Student: The target is acetyl xylan esterase from Actinomycetes: MSDAVIGKLADWIKEKNPEILELPEDLDIVETRTVTSLQFVEFLLYIEELRGSPIPADAMEIDSFRTLRSIADRHFAPTLATGE

The starting minibinder is: HPFSPASKRFLARLKFLLELFIGEGFDPDEVEEAFELVREQMRREIPPEEREDRRVIEGIIDLLIAGPEGGWPEAMRLLRAAV

In silico complex, binder last:
């Protein structure tokens, strides 16, 4: 279940941007300029911290970072079939 | 010049960020501070004994900070060749 990850990602963004009261999980945070370029670089570090590992080079793809849902699905997806 | 695995990951991050900032139209003046933070990340992630890797990456970051007219085309060329 990725809802806990989505909550943490949203909380981080709201902490940096207190004017944001609601952050829908399907909002395109890149297109809407929800975060600055500096905040995006910081956010990548936070995502790696939450993952406990670096993001692989082949996963560094723009569409995977457009929404909190896509970040959770693409970078935090459990491997439920194998128990990993 | 063969890059270490850590350097290749970092170069891919630089390429991703540049493509993102170009493609989504981020303000180049805003982006300079972001790339200074990325330089700090490089210094933590790439061992200091990887001197040639660090020198190359520092040079690419200088091009990124120089901006769209000063450095981004050359930075993109170098990043595409390295990844």
């Amino acid at each position: 279940m990725s809802d806990a990850v989505i909550g943490k990602l949203a909380d981080w963004i709201k902490e940096k941007n207190p004017e944001i009261l609601e952050l829908p999980e399907d909002l395109d945070i890149v297109e809407t300029r929800t975060v600055t370029s500096l905040q995006f670089v910081e956010f990548l570090l936070y995502i790696e911290e939450l993952r406990g590992s670096p993001i692989p080079a082949d996963a560094m793809e723009i569409d995977s970072f457009r929404t909190l849902r896509s970040i959770a699905d693409r970078h935090f997806a459990p491997t439920l079939a194998t128990g990993e | 010049h063969p890059f270490s695995p850590a350097s290749k990951r970092f170069l891919a991050r630089l390429k991703f960020l540049l493509e993102l900032f170009i493609g989504e139209g981020f303000d180049p003046d805003e982006v300079e501070e972001a790339f200074e933070l990325v330089r700090e990340q490089m210094r933590r992630e790439i061992p200091p004994e990887e001197r040639e890797d660090r020198r190359v990456i520092e040079g690419i970051i200088d091009l990124l900070i120089a901006g769209p007219e000063g450095g981004w085309p050359e930075a993109m060329r170098l990043l595409r060749a390295a990844v």

Tutor: Every structure and binding outcome here comes from prediction, with nothing measured.

Student: The first step mutates the binder with A82L. What happens?

Tutor: Ala82, in helix 4, has no steady target contact. The variant scores level with the starting design, which remains our reference. Leucine finds no partner either, probably explaining the indifference.

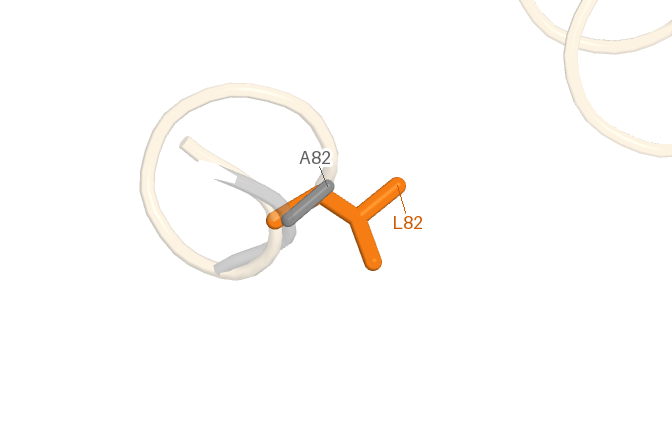
A82L has no target residue near enough to draw; close-ups show old side chains in gray, new ones in orange and target residues in blue. Here and below, any dashes link polar atoms that lie close in one sampled model; the discussion ignores those that don't recur across predictions.

Student: What about L64A?

Tutor: Leu64, in helix 3, also lacks steady target contact. This is a predicted gain and becomes the reference. Alanine stays off the interface, but binder Leu17 now meets target Leu44, and binder Phe26 meets target Val30. The benefit may come indirectly, from how the helices settle.

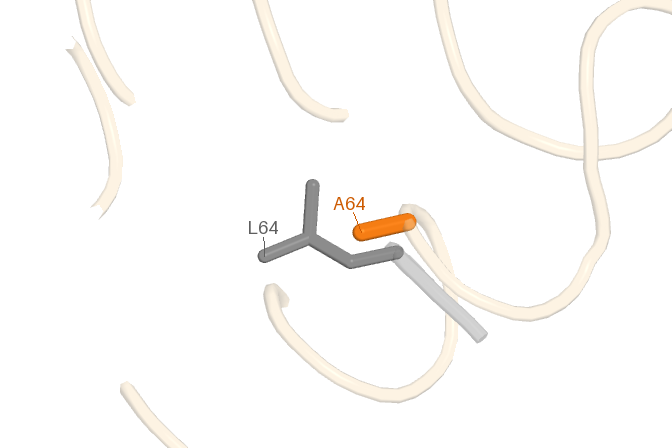
L64A, with no target residue close enough to show.

Student: And F16R+G25A?

Tutor: Phe16, in helix 1, nestles among the target's Phe40, Leu44, Met60, Glu61, Ile62 and Phe65; loop residue Gly25 grazes target Arg33. The pair scores below the reference. Arg16 reaches only target Ala57 and Met60, hydrogen bonding to the latter's backbone, while Ala25 meets target Ile62. A charge probably suits this greasy patch poorly, though neither mutation is isolated.

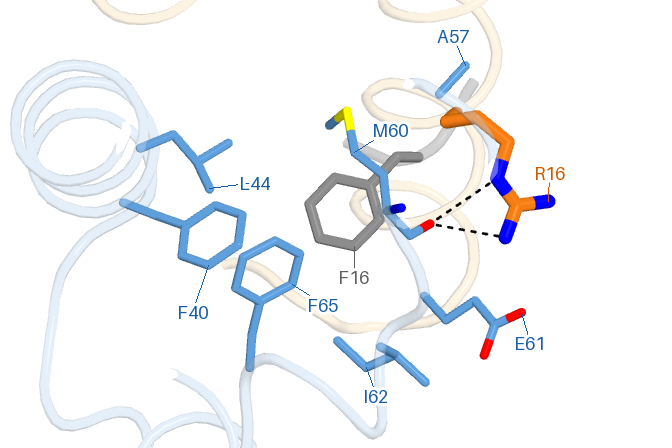
F16R among target residues including Phe40, Ala57 and Met60.

Student: How does F16W+G25E fare?

Tutor: It replaces the same patch-filling phenylalanine and loop glycine, and is predicted to impair binding. Trp16 keeps much of the patch but loses target Glu61 and Ile62; Glu25 only skims target Arg33. Tryptophan may be too bulky, or the loop may need glycine's flexibility.

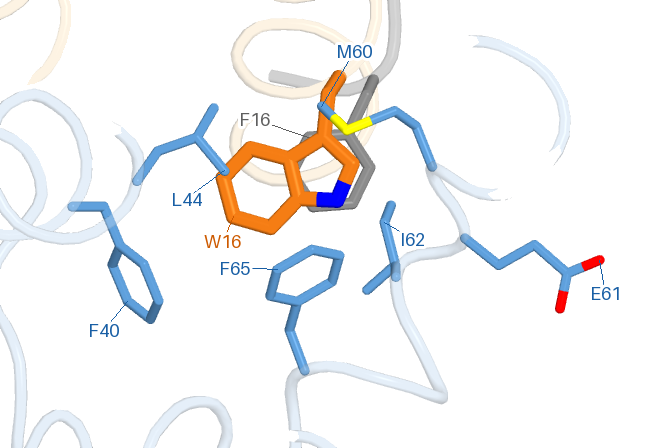
F16W beside target Phe40, Leu44, Met60 and Phe65.

Student: What does L37V do?

Tutor: Leu37, in helix 2, rests against target Leu38 and Val41. Predicted binding is about unchanged, so the reference stands. The shorter valine retains only Leu38, suggesting this position's contact with Val41 is dispensable.

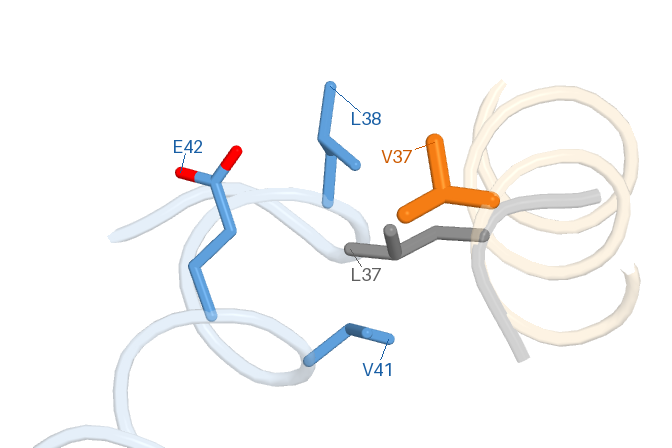
L37V with target Leu38, Val41 and Glu42.

Student: And L20Q?

Tutor: Leu20, in helix 1, sits against target Val30, Phe40 and Ile62. The predicted loss is large. Of those partners, glutamine keeps just Ile62. Its polar amide is probably a poor substitute for leucine among hydrophobic side chains, which cannot replace the hydrogen bonds it makes with water.

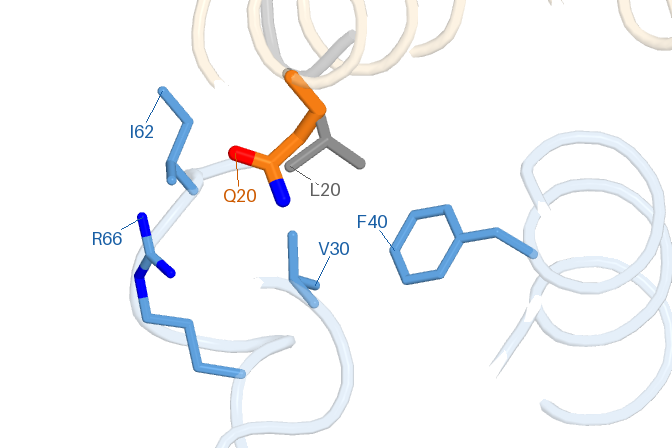
L20Q with target Val30, Phe40, Ile62 and Arg66.

Student: What comes of R44H?

Tutor: Arg44, in helix 2, has no lasting hold on the target. The result is a tie, leaving the reference in place. Histidine makes no steady contact either, so this position seems to contribute little.

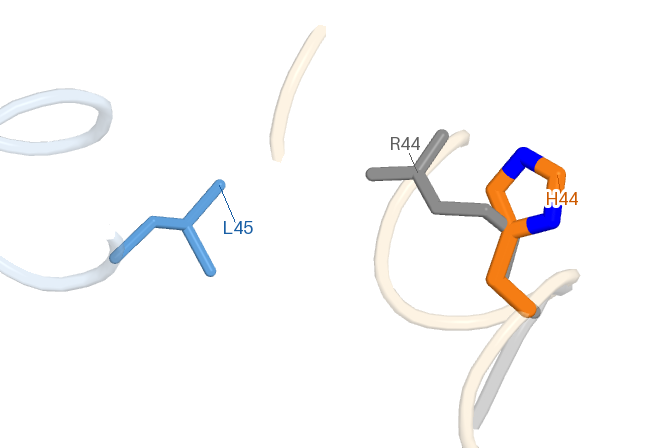
R44H near target Leu45.

Student: How about E19L+F26N?

Tutor: Glu19, in helix 1, brushes target Ile62, while the loop's Phe26 lies against target Val30, Arg33 and Ser37. Together the mutations give a predicted loss. Leu19 still only brushes Ile62, and Asn26 scarcely reaches Ser37. Binder Glu24 also loses its salt bridge to target Arg66. The aromatic ring may brace this region, though this step cannot separate the mutations.

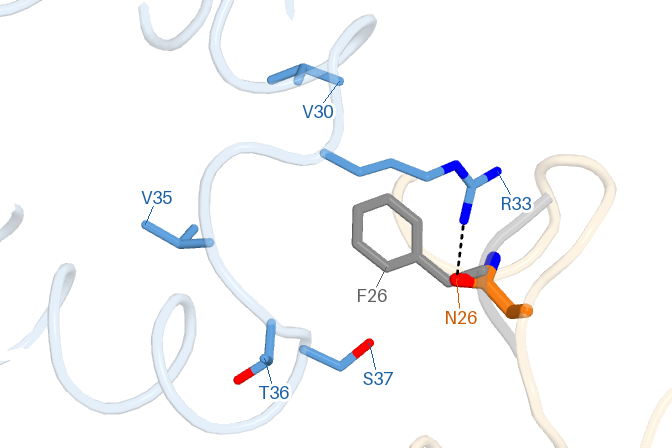
F26N beside target Val30, Arg33 and Ser37.

Student: And E24D+V31I?

Tutor: Glu24, in helix 1, touches target Val30, makes a backbone hydrogen bond with target Arg33 and forms that Arg66 salt bridge. Val31, in helix 2, grazes target Ser37. This variant scores far below the reference. Asp24 keeps only the backbone bond, while Ile31 grazes Ser37 as before. Aspartate's shorter reach is the likelier cause, but isoleucine could contribute.

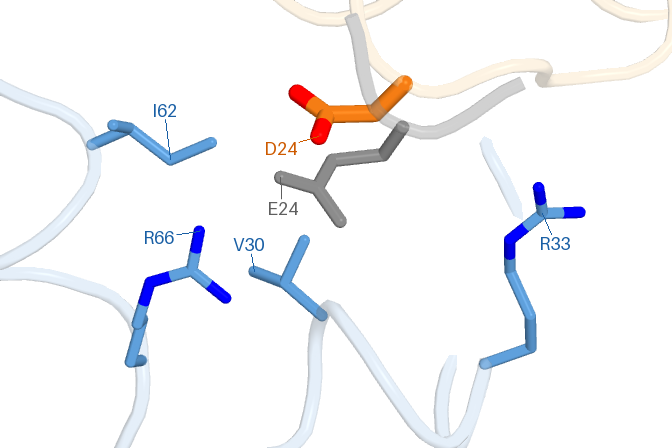
E24D with target Val30, Arg33 and Arg66.

Student: What happens with F16V?

Tutor: Phe16 occupies the patch formed by target Phe40, Leu44, Met60, Glu61, Ile62 and Phe65. Valine is predicted to improve binding and joins L64A in the reference. It gives up Phe40 and Leu44, but binder Leu17 and Phe21 pick up Phe40, and binder Ala12 reaches Met60. A compact hydrophobic residue may let its neighbours settle closer.

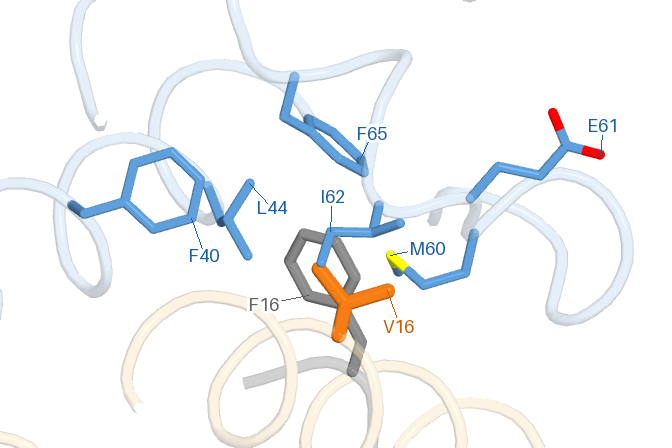
F16V with target Phe40, Leu44, Met60, Ile62 and Phe65.

Student: What about R13K+L20F?

Tutor: Arg13, in helix 1, forms a salt bridge with target Glu48; Leu20 contacts target Val30, Phe40 and Ile62. The outcome is a predicted loss. Lys13 preserves the bridge and adds target Leu44 and Met60. Phe20 trades Ile62 for target Val35, Thr36 and Ser37, while binder Phe21 loses Phe40. The larger ring may crowd its neighbours, although lysine's share is unknown.

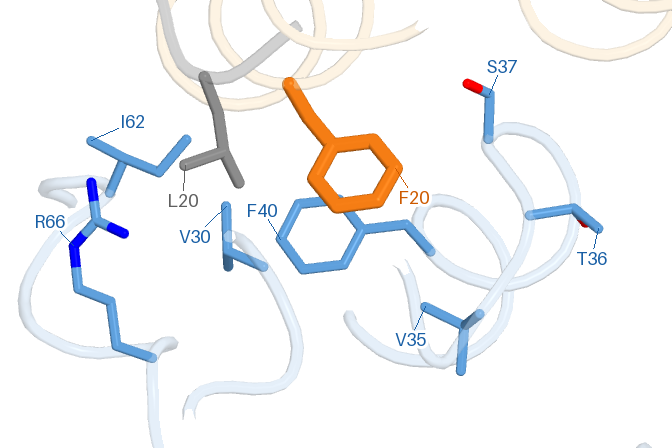
L20F amid target Val30, Val35, Thr36, Ser37, Phe40 and Ile62.

Student: And E30M?

Tutor: Glu30, in helix 2, hydrogen bonds with both the side chain and backbone of target Ser37. The mutation is predicted to impair binding severely. Methionine touches target Leu38 instead, and the bonds disappear. Hydrophobic contact apparently cannot replace this polar anchor.

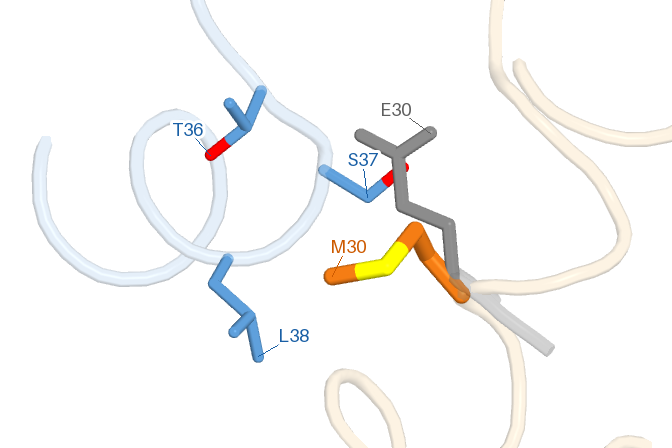
E30M with target Thr36, Ser37 and Leu38.

Student: How does F10M+E32A do?

Tutor: Neither Phe10 in helix 1 nor Glu32 in helix 2 steadily touches the target. The pair scores above the reference, and both are carried forward. The new residues also stay off the interface. Binder Arg13 gains target Met60, while binder Glu45 approaches the like-charged target Glu48. These contacts don't clearly explain the result, and neither mutation can take sole credit.

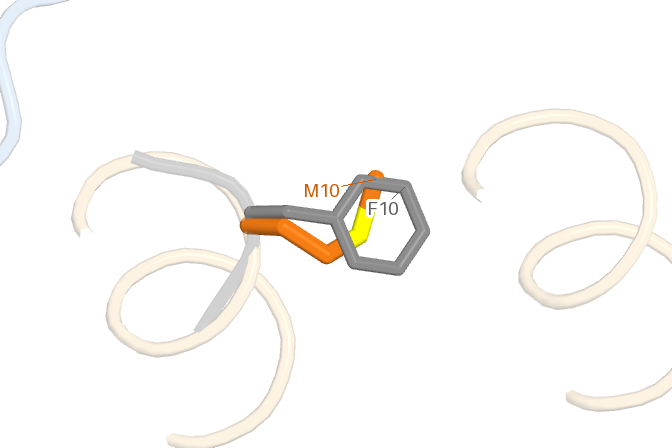
F10M, with no target residue within drawing range.

Student: What does E24R do?

Tutor: Glu24 has its bonds to target Arg33 and Arg66, and lies against target Val30 and the like-charged Glu31. Reversing its charge brings a predicted loss. Arg24 keeps Val30 and the backbone bond and forms a salt bridge with Glu31, but puts positive charge beside Arg66. Pairing with Arg66 seems the more valuable option.

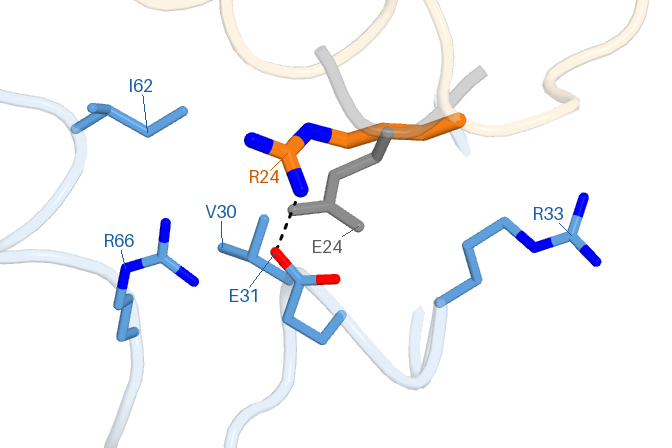
E24R with target Val30, Glu31, Arg33 and Arg66.

Student: And A34N?

Tutor: Ala34, in helix 2, sits against target Ser37. The variant falls far below the reference. Asparagine hydrogen bonds to Ser37 and the backbone of target Leu38, and touches target Val41. However, binder Glu30 loses its bond to Ser37's backbone, and binder Phe21 loses target Phe40. The extra bulk probably disturbs a close fit, outweighing the new bonds.

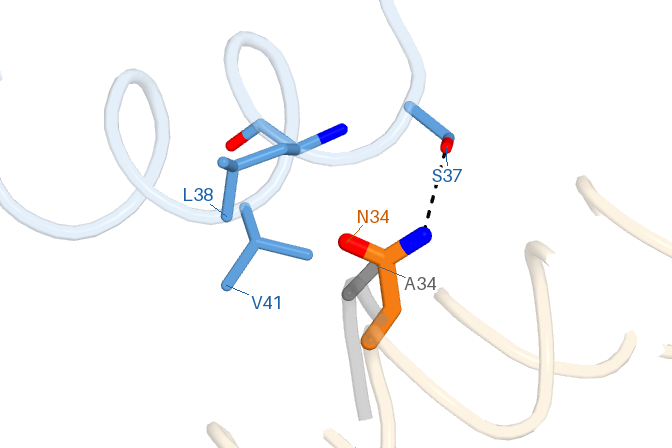
A34N beside target Ser37, Leu38 and Val41.

Student: What about E19L alone?

Tutor: Glu19 makes only glancing contact with target Ile62. The prediction is essentially unchanged, and the reference stays. Leucine now rests against Ile62, to no evident benefit. That points toward F26N as the cause of the earlier paired loss, although the background has since changed.

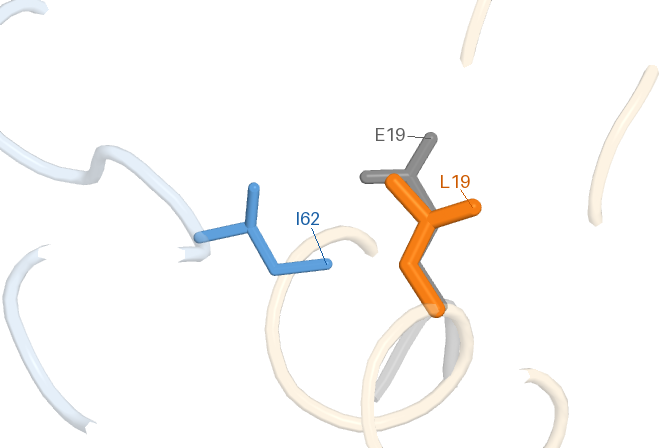
E19L next to target Ile62.

Student: How does E30H fare?

Tutor: Glu30 still holds target Ser37 by its side chain and backbone. A large predicted loss follows. Histidine hardly reaches the serine and, like methionine, makes none of those hydrogen bonds. Polarity alone seems insufficient; glutamate's reach and geometry probably matter.

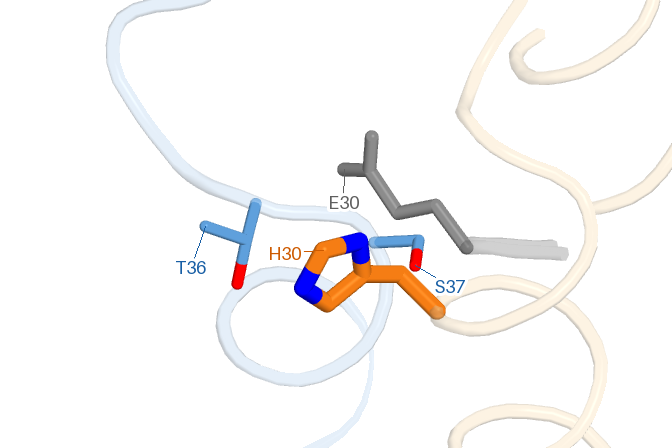
H30 from the mutation E30H, with target Thr36 and Ser37.

Student: And L20R+F26R?

Tutor: Leu20 contacts target Val30, Phe40 and Ile62, and Phe26 covers target Val30, Arg33 and Ser37. The pair is predicted to impair binding. Arg20 keeps leucine's partners and bonds to the backbone of target Ile29. Arg26 touches target Thr36 and bonds to target Val35's backbone, but lies against the positive Arg33. Charge burial, repulsion or both may be responsible.

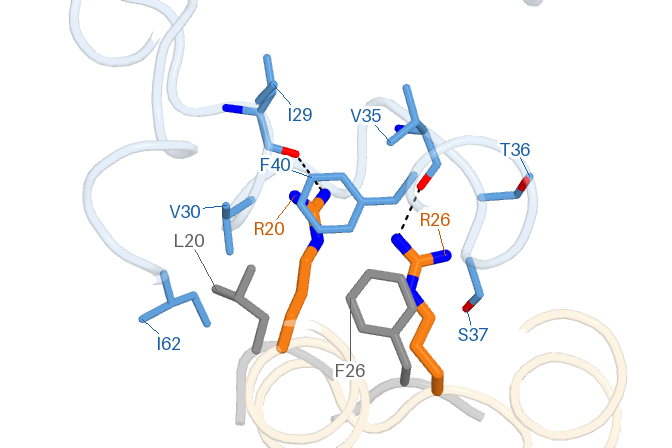
L20R+F26R with target Ile29, Val30, Val35, Thr36, Phe40 and Ile62.

Student: Which design comes out best overall?

Tutor: The one carrying F10M+F16V+E32A+L64A scores far above the start and has a confidently predicted interface: HPFSPASKRMLARLKVLLELFIGEGFDPDEVAEAFELVREQMRREIPPEEREDRRVIEGIIDLAIAGPEGGWPEAMRLLRAAV

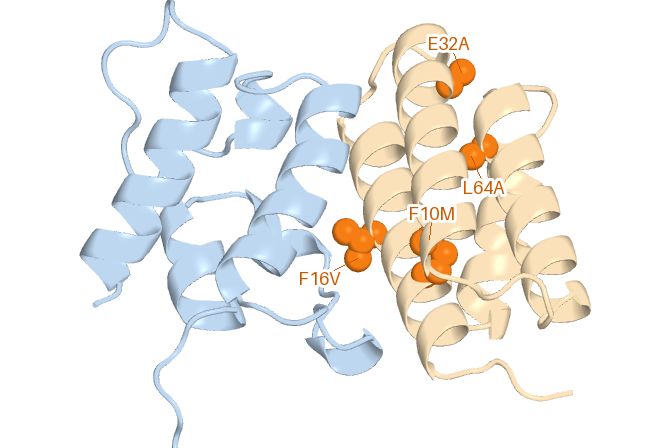
The final complex, with the target pale blue, the binder pale orange and side chains that differ from the start as orange spheres.

Student: So what does this target want from a binder?

Tutor: The predictions favor a hydrophobic face on binder helix 1: compact Val16 against target Met60, Ile62 and Phe65, with Leu17, Leu20 and Phe21 gathered around target Phe40. Salt bridges flank it, from binder Arg13 to target Glu48 and binder Glu24 to target Arg66, and aromatic Phe26 appears useful in the binder's loop. On helix 2, they favor Glu30 hydrogen bonding to target Ser37, with small Ala34 alongside, while position 37 accepts leucine or valine.

They disfavor glutamine at binder position 20, arginine at 24, asparagine at 34 and losing Glu30's hydrogen bonds. Paired mutations also caution, less firmly, against charge or extra bulk at 16 and 20 and a shorter acid at 24. Positions away from the interface can matter too, and added contacts may not pay if they disturb existing ones.